Researcher: What surface does this minibinder cover? The target is a calponin-homology domain-containing protein from Rhabditida.

Target sequence: MDQMHRASQSQATRPFNPSTIKNALLRWCQIKLENYPVQITNFSSCWADGIAFCALIHRFVPDSFDFNKLDPRNRRENLELAFRVAEQNGIVPLLEVDDMLLMGDRPDWKCIFTYVQSFYKAFKDQL

Starting binder: SIARSLRFIASVKQSALDKIASKVARGKLTPDQLRRLLQQPEDAEEFMKSVLAEAIAAGGEEGEEEEDEDDEEQ

Co-folded model of the target and the binder:
């Protein structure tokens, strides 16, 4: 109870800052994916193999594919699946599979943040 | 401040702009999809408020995230 009051007061009165907003979207991903075998720690390396994108779209469109058949080693296939299903569900296809593969384990966090923000806007009102 | 946070969101989208513009020029994004990615300041403010409120609600359940050292002393 005391911890809730402190957190509420802190958030209610402090100005917004960039790291707080970045972390809030990251936290949203973690909450939505709590039952998925993914660790969402940043907007770069943990998205590189495509499994996190697959988890995020599958969380809101669970009948679109069988998440349990995915293999982290199949990066191209994972990214292609996630981006295709996301686009079919109204997510603007900002990211390209070939660019993600080219950037390897350190893709551009700003483009990924922008892309994930569009998931939030599309799905934030779903449980 | 709100203005600083709005500049952050705009800066993130501006950094992706060359990729977005290239996709539009190649016919891979419509101009309407581009406009949706470049949301208005009011939409950005609503996003920030909504996502921060959700983060607070989730943190309130545990009550010790961020608090480890930031909350207690310094």
């Amino acid at each position: 109870m005391d911890q809730m009051h402190r957190a509420s007061q802190s958030q209610a009165t402090r100005p917004f800052n960039p790291s707080t907003i970045k972390n809030a979207l990251l936290r949203w991903c973690q909450i939505k994916l709590e039952n998925y075998p993914v660790q969402i720690t940043n907007f770069s390396s943990c998205w590189a193999d495509g499994i996190a994108f697959c988890a995020l779209i599958h969380r809101f469109v669970p009948d679109s594919f069988d998440f349990n058949k995915l293999d982290p080693r199949n990066r191209r296939e994972n990214l292609e699946l996630a981006f295709r299903v996301a686009e079919q569900n109204g997510i603007v296809p900002l990211l390209e599979v070939d660019d993600m593969l080219l950037m390897g384990d350190r893709p551009d966090w700003k483009c990924i943040f922008t892309y994930v923000q569009s998931f939030y806007k599309a799905f934030k009102d779903q449980l | 401040s709100i203005a600083r946070s709005l500049r952050f969101i705009a800066s993130v989208k501006q950094s992706a702009l060359d990729k977005i513009a290239s996709k539009v020029a190649r016919g891979k994004l419509t101009p309407d999809q581009l406009r949706r990615l470049l949301q208005q300041p009011e939409d950005a403010e609503e996003f920030m408020k909504s996502v921060l409120a959700e983060a607070i609600a989730a943190g309130g359940e545990e009550g010790e995230e961020e608090e480890d050292e930031d909350d207690e002393e310094q």

Modeller: The binder's two helices lie across target helices and loops, covering a largely hydrophobic surface dotted with charges. Every structure and outcome here comes from computation, not measurement.

Researcher: What happens if we change the binder's phenylalanine 8 to leucine, valine 12 to threonine and aspartate 71 to glutamate?

Modeller: That candidate underperforms the start in silico. In the first helix, Phe8 originally meets target Pro18 and Trp109, and Val12 meets target Trp109, Lys110 and Phe113; Asp71 has no lasting contact. Hydrophobic packing may suffer, but the candidate cannot be placed reliably, and no substitution is isolated.

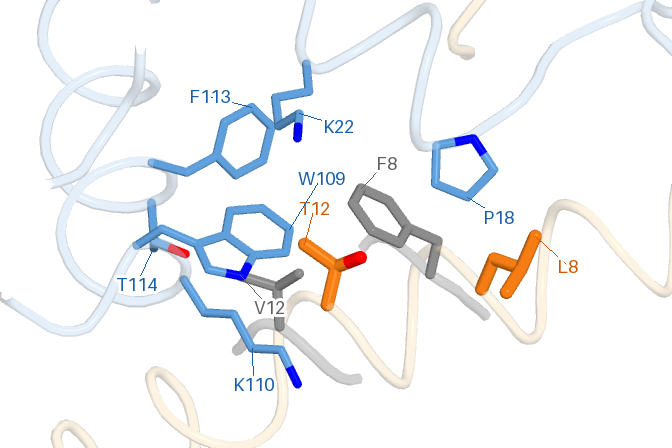
Phenylalanine 8 to leucine and valine 12 to threonine near target Pro18 and Trp109, with old side chains gray, new ones orange and target residues blue. These views use one predicted model apiece and draw its polar contacts as dashes; a bond that most other predictions lack is treated as absent in the text.

Researcher: And phenylalanine 47 to glycine, in the second helix?

Modeller: The modelled interaction gets weaker. Glycine removes a ring resting against target Leu25, Gln117 and Tyr120, which may matter in this sequence, though the resulting pose is uncertain.

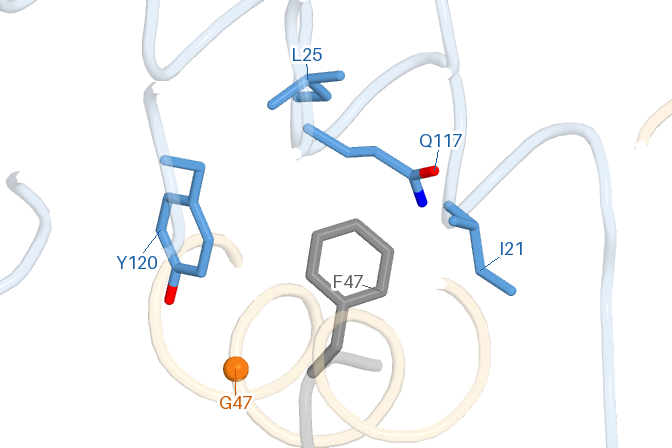
Phenylalanine 47 to glycine beside target Leu25, Gln117 and Tyr120.

Researcher: What about arginine 4 to methionine?

Modeller: It scores below the start. Arg4 leans on target Pro18, as methionine plausibly could, so without a dependable pose the loss is unexplained.

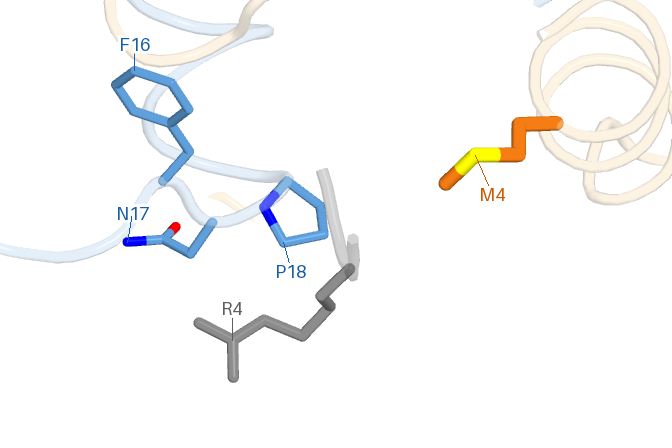
Arginine 4 to methionine, overlaid on the earlier pose near target Pro18.

Researcher: Lysine 23 to phenylalanine?

Modeller: This underperforms in silico. From the first helix, Lys23 forms a salt bridge with target Glu96 and a hydrogen bond to the backbone of target Pro93. Phenylalanine can make neither, and its placement is unresolved.

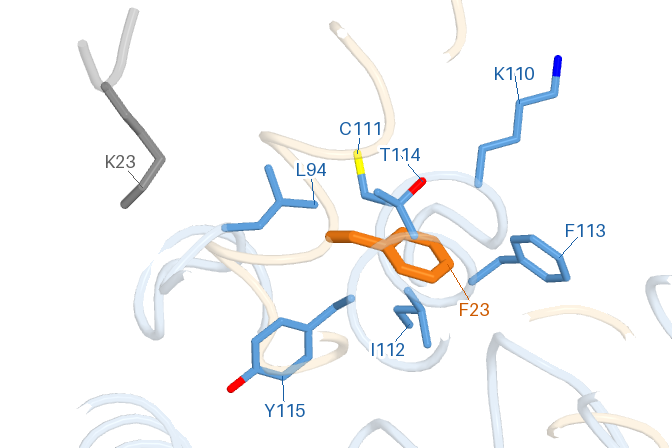
Lysine 23 to phenylalanine, overlaid on the earlier pose near target Leu94 and Cys111.

Researcher: How about valine 24 to alanine with glutamate 61 to valine?

Modeller: The modelled interaction gets stronger, making this the incumbent, the design that further substitutions build on. Binder position 24 has no steady contact either way. In the tail, Val61 now touches target Ala24, whereas glutamate had no regular partner. That hydrophobic contact may help, but the pose shifts and either substitution could contribute.

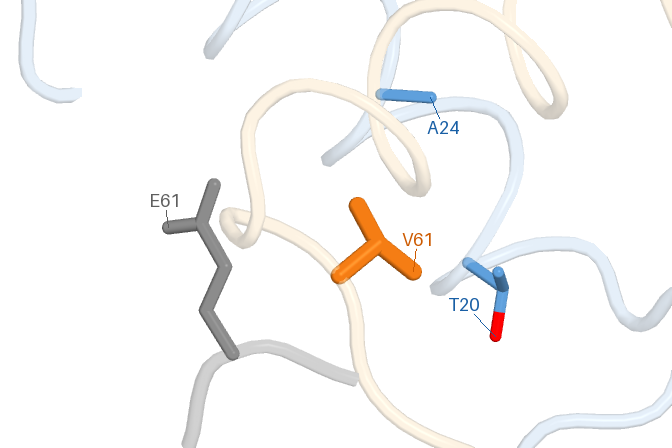
Glutamate 61 to valine near target Thr20 and Ala24, with the old binder overlaid on the new pose.

Researcher: Further along the tail, glutamate 64 to aspartate and glutamate 66 to leucine?

Modeller: The candidate scores level with the incumbent, which stays. Both glutamates only graze the target around Asn17, so probably little is lost when their replacements find no partner.

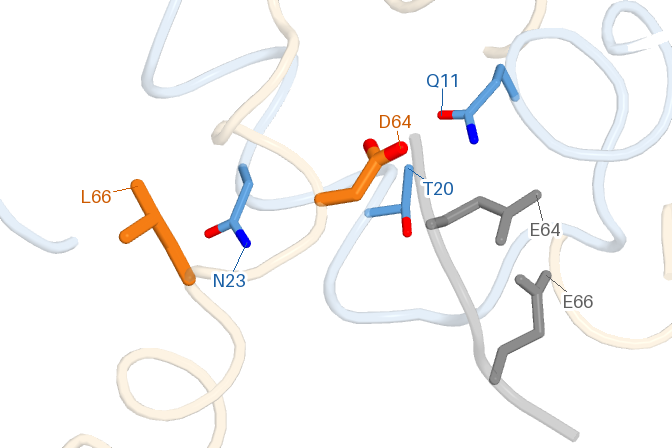
Glutamate 64 to aspartate and glutamate 66 to leucine near target Gln11 and Thr20, with the old binder overlaid on the new pose.

Researcher: What does lysine 23 to methionine do?

Modeller: The modelled interaction is essentially unchanged, and lysine stays. Methionine gives up the polar bonds but lies along target Pro93, Leu94 and Glu96. Perhaps a flexible chain can compensate through packing where a rigid ring cannot.

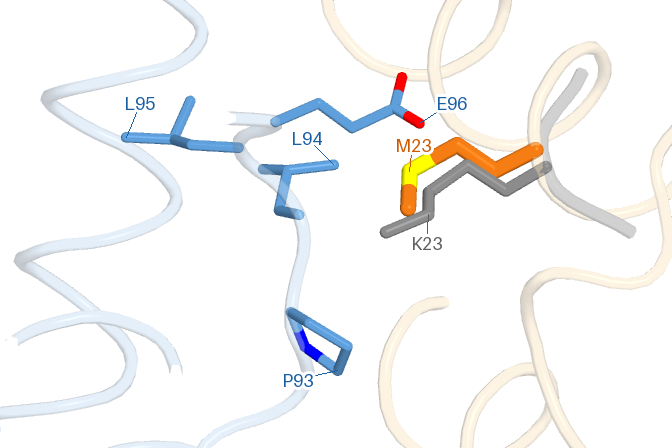
Lysine 23 to methionine beside target Pro93, Leu94 and Glu96.

Researcher: Isoleucine 2 to methionine, glutamate 54 to glycine and glutamate 64 to phenylalanine?

Modeller: Together they score below the incumbent, with no trustworthy pose. Of the original residues, only Glu54 has a steady contact, a hydrogen bond to target Tyr120. Glycine removes that side chain and may loosen the helix, but its share of the loss is unknown.

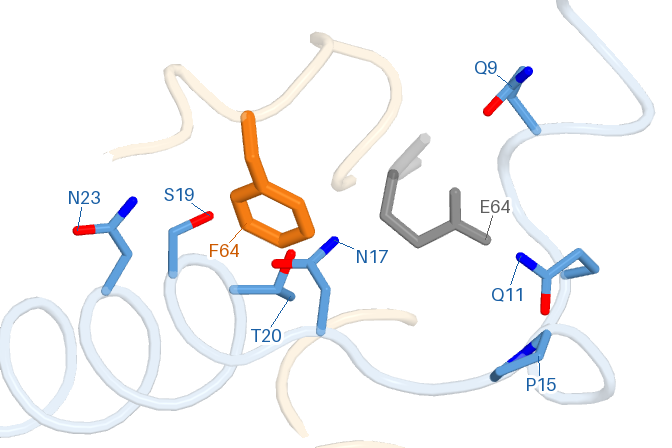
Glutamate 64 to phenylalanine, overlaid on the earlier pose near target Pro15, Asn17 and Thr20.

Researcher: And lysine 19 to arginine with glutamine 33 to arginine?

Modeller: The modelled interaction gets much weaker. Lys19 pairs with target Asp99, while Gln33 hydrogen-bonds to target Glu87. Arginine suits those acids in charge, so its size or geometry may be the problem, although no reliable pose confirms this.

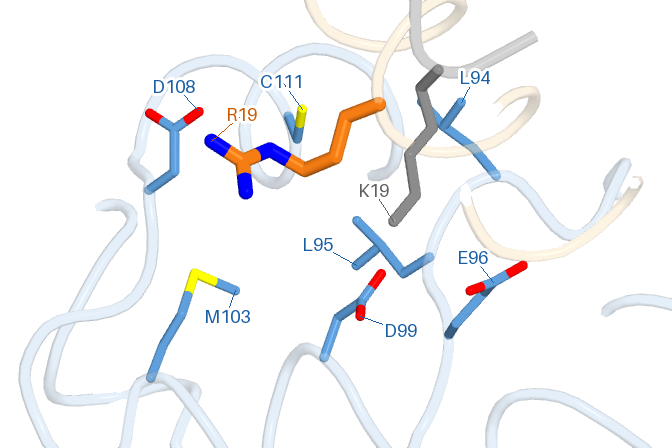
Lysine 19 to arginine, overlaid on the earlier pose near target Leu94 and Asp99.

Researcher: Arginine 36 to lysine with glutamate 66 to aspartate?

Modeller: They score about the same as the incumbent and are not kept. Lysine loses a hydrogen bond to the backbone of target Gly90 but still rests on target Val92, suggesting that bond is dispensable. Asp66 finds no stable partner.

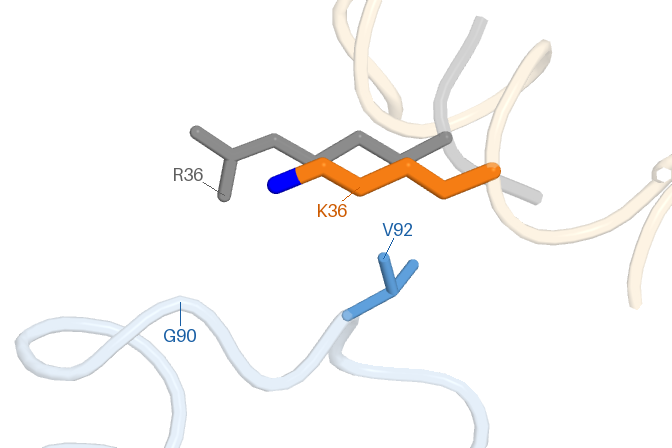
Arginine 36 to lysine beside target Gly90 and Val92.

Researcher: What does phenylalanine 47 to glycine do on this incumbent?

Modeller: It outperforms the incumbent by a wide margin in silico and replaces it. The ring's broad packing shrinks to a faint touch on target Gln117, but the pose shifts, and binder Ile2, Arg4 and Phe8 gain contacts with target Phe16, Pro18 and Ile21, respectively. Since the same substitution hurts the starting design, the benefit apparently depends on binder Ala24, Val61 or both.

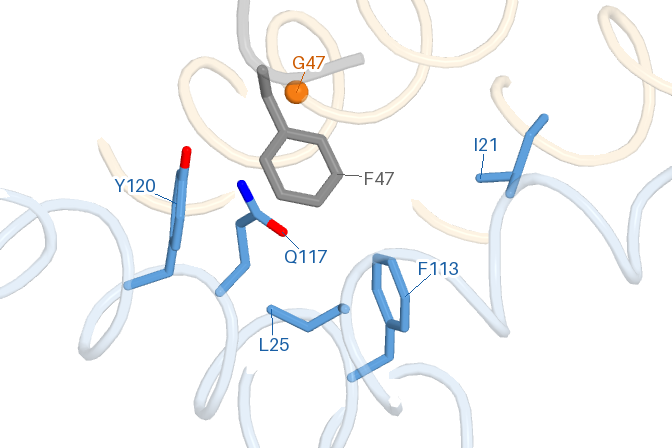
Phenylalanine 47 to glycine beside target Ile21, Phe113 and Gln117.

Researcher: Serine 5 to threonine with alanine 16 to threonine?

Modeller: That scores far below the incumbent and cannot be positioned with confidence. Ser5 hydrogen-bonds to the target backbone at Phe16 and Asn17, and Ala16 sits against target Thr114. A branched side chain could crowd either site.

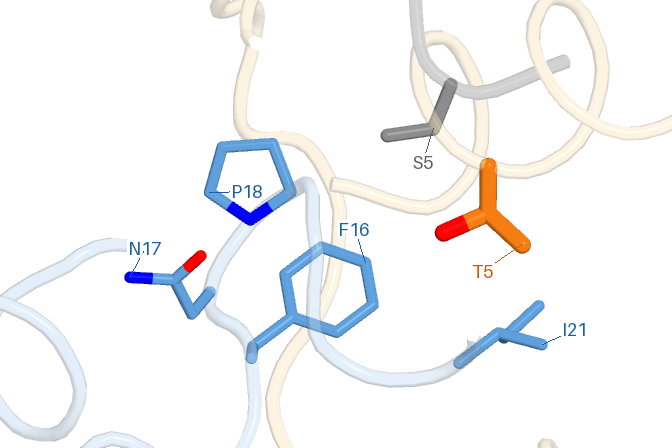
Serine 5 to threonine beside target Phe16 and Asn17.

Researcher: How does serine 11 to phenylalanine fare?

Modeller: It underperforms heavily in silico. Ser11, in the first helix, hydrogen-bonds to target Lys110. Phenylalanine removes the hydroxyl and adds bulk, either of which could matter; the new arrangement is uncertain.

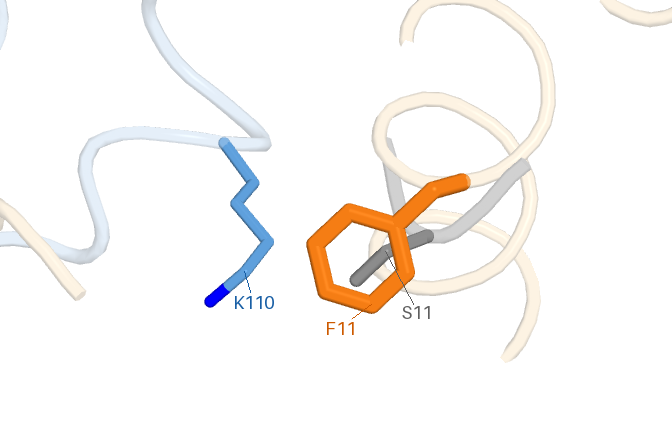
Serine 11 to phenylalanine beside target Lys110.

Researcher: Arginine 4 to valine, leucine 37 to tyrosine and glutamine 74 to tryptophan?

Modeller: The modelled interaction gets far weaker. The terminal tryptophan gains contacts with target Pro18, Lys22 and Trp109, plus a backbone hydrogen bond with target Phe43. However, binder position 4 loses target Pro18, position 37 loses target Leu94, and Gln33 leaves target Val92. New tail contacts seemingly cannot offset disturbed helix packing.

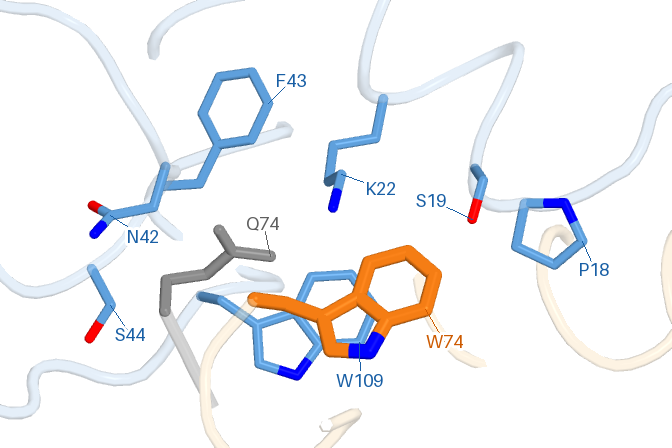
Glutamine 74 to tryptophan among target Pro18, Lys22, Phe43 and Trp109.

Researcher: Lysine 23 to phenylalanine with methionine 48 to isoleucine?

Modeller: This candidate scores far below the incumbent, without a credible pose. The charge facing target Glu96 disappears again, and branched isoleucine may fit target Ile21 and Phe113 less well than methionine does. Their effects cannot be separated here.

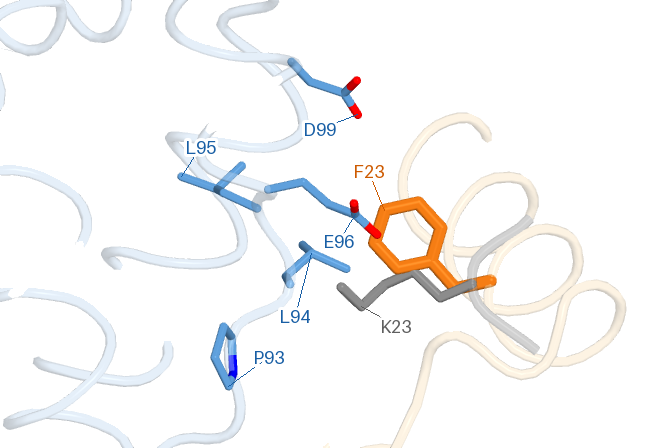
Lysine 23 to phenylalanine, overlaid on the earlier pose near target Pro93 and Glu96.

Researcher: And serine 5 to threonine alone?

Modeller: It roughly ties with the incumbent, which stays. Threonine preserves the hydrogen bonds to the target backbone and adds packing against target Asn17 and Ile21. The earlier large loss therefore points to alanine 16 to threonine, alone or in combination.

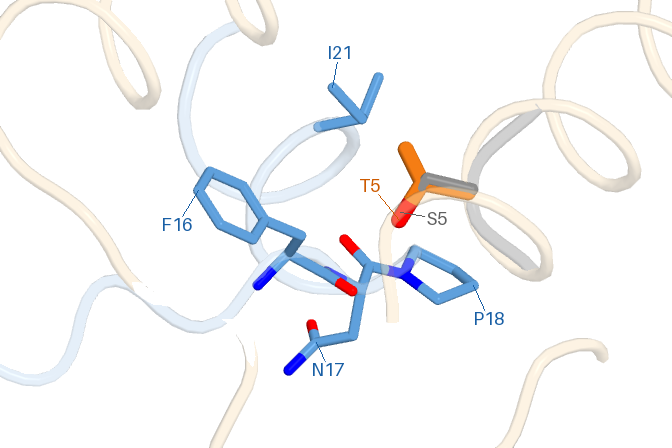
Serine 5 to threonine beside target Phe16, Asn17 and Ile21.

Researcher: What about serine 5 to threonine, proline 41 to alanine and glycine 47 to phenylalanine?

Modeller: The candidate scores above the incumbent, and all three carry forward. The restored ring meets target Ala24, Leu25, Phe113, Gln117 and Tyr120. Thr5 trades hydrogen bonds for packing on target Phe16, which binder Val61 also reaches. Position 41 still only brushes target Thr114, but removing proline may regularize the second helix, where Ala44 gains a backbone hydrogen bond to target Gln117. The credit belongs to the combination.

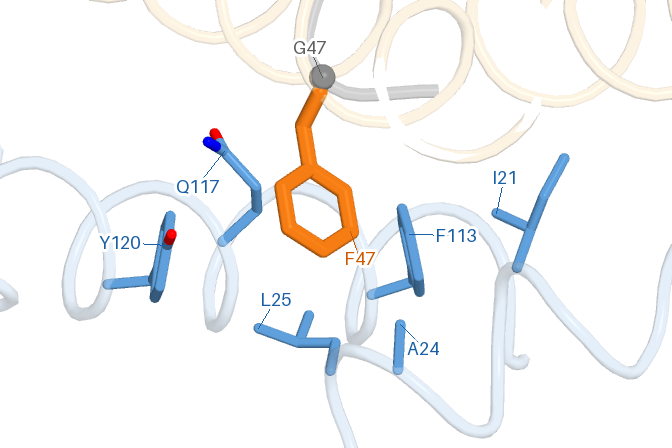
Glycine 47 to phenylalanine among target Leu25, Phe113 and Tyr120.

Researcher: Alanine 41 to serine, methionine 48 to valine and glutamate 65 to glutamine?

Modeller: The modelled interaction gets weaker. Val48 still meets target Ile21 and Phe113, and the other two positions remain marginal or unengaged. Elsewhere, binder Ile9 loses target Ile21 and binder Val12 loses target Lys110, suggesting a subtly poorer fit.

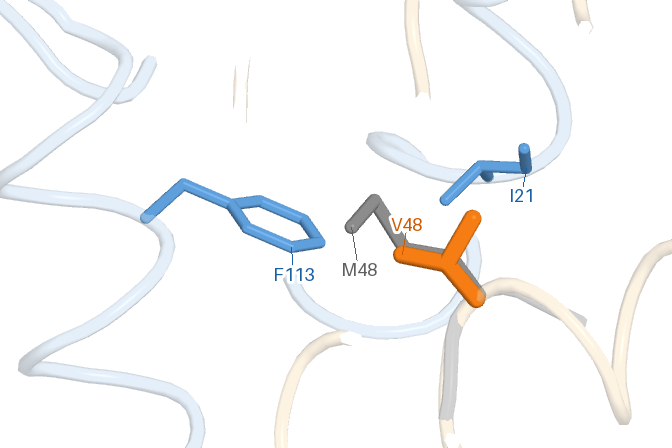
Methionine 48 to valine beside target Ile21 and Phe113.

Researcher: Which design comes out best overall?

Modeller: The one carrying serine 5 to threonine, valine 24 to alanine, proline 41 to alanine and glutamate 61 to valine, with Phe47 restored. It scores far above the start, and its interface is confidently predicted.

Its sequence: SIARTLRFIASVKQSALDKIASKAARGKLTPDQLRRLLQQAEDAEEFMKSVLAEAIAAGGVEGEEEEDEDDEEQ

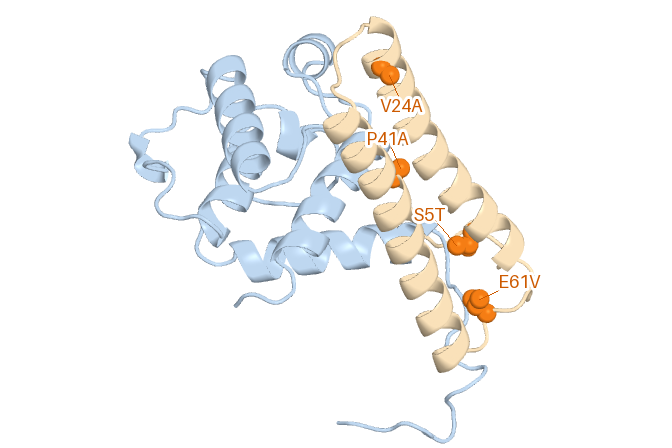
The whole final complex, with the target pale blue, the binder pale orange and side chains differing from the start as orange spheres.

Researcher: So what does this target want from a binder?

Modeller: The predictions favor hydrophobic packing from both helices: binder Phe8 and Val12 on target Trp109, Leu37 on target Val92 and Leu94, and Met48 on target Ile21 and Phe113, with Thr5 and Val61 covering target Phe16. Binder Phe47 packs broadly, but its value depends on the surrounding sequence.

Among polar contacts, they favor a small hydrogen-bonding residue at binder position 11 facing target Lys110, Lys19 facing target Asp99, and Gln33 facing target Glu87. Position 23 suits a long, flexible chain, either lysine or methionine, near target Glu96.

They disfavor phenylalanine at binder positions 11 and 23, methionine at 4 and probably threonine at 16. Arginine at 19 or 33, tyrosine at 37 and branching at 48 are also suspect, though that evidence comes only from combined substitutions.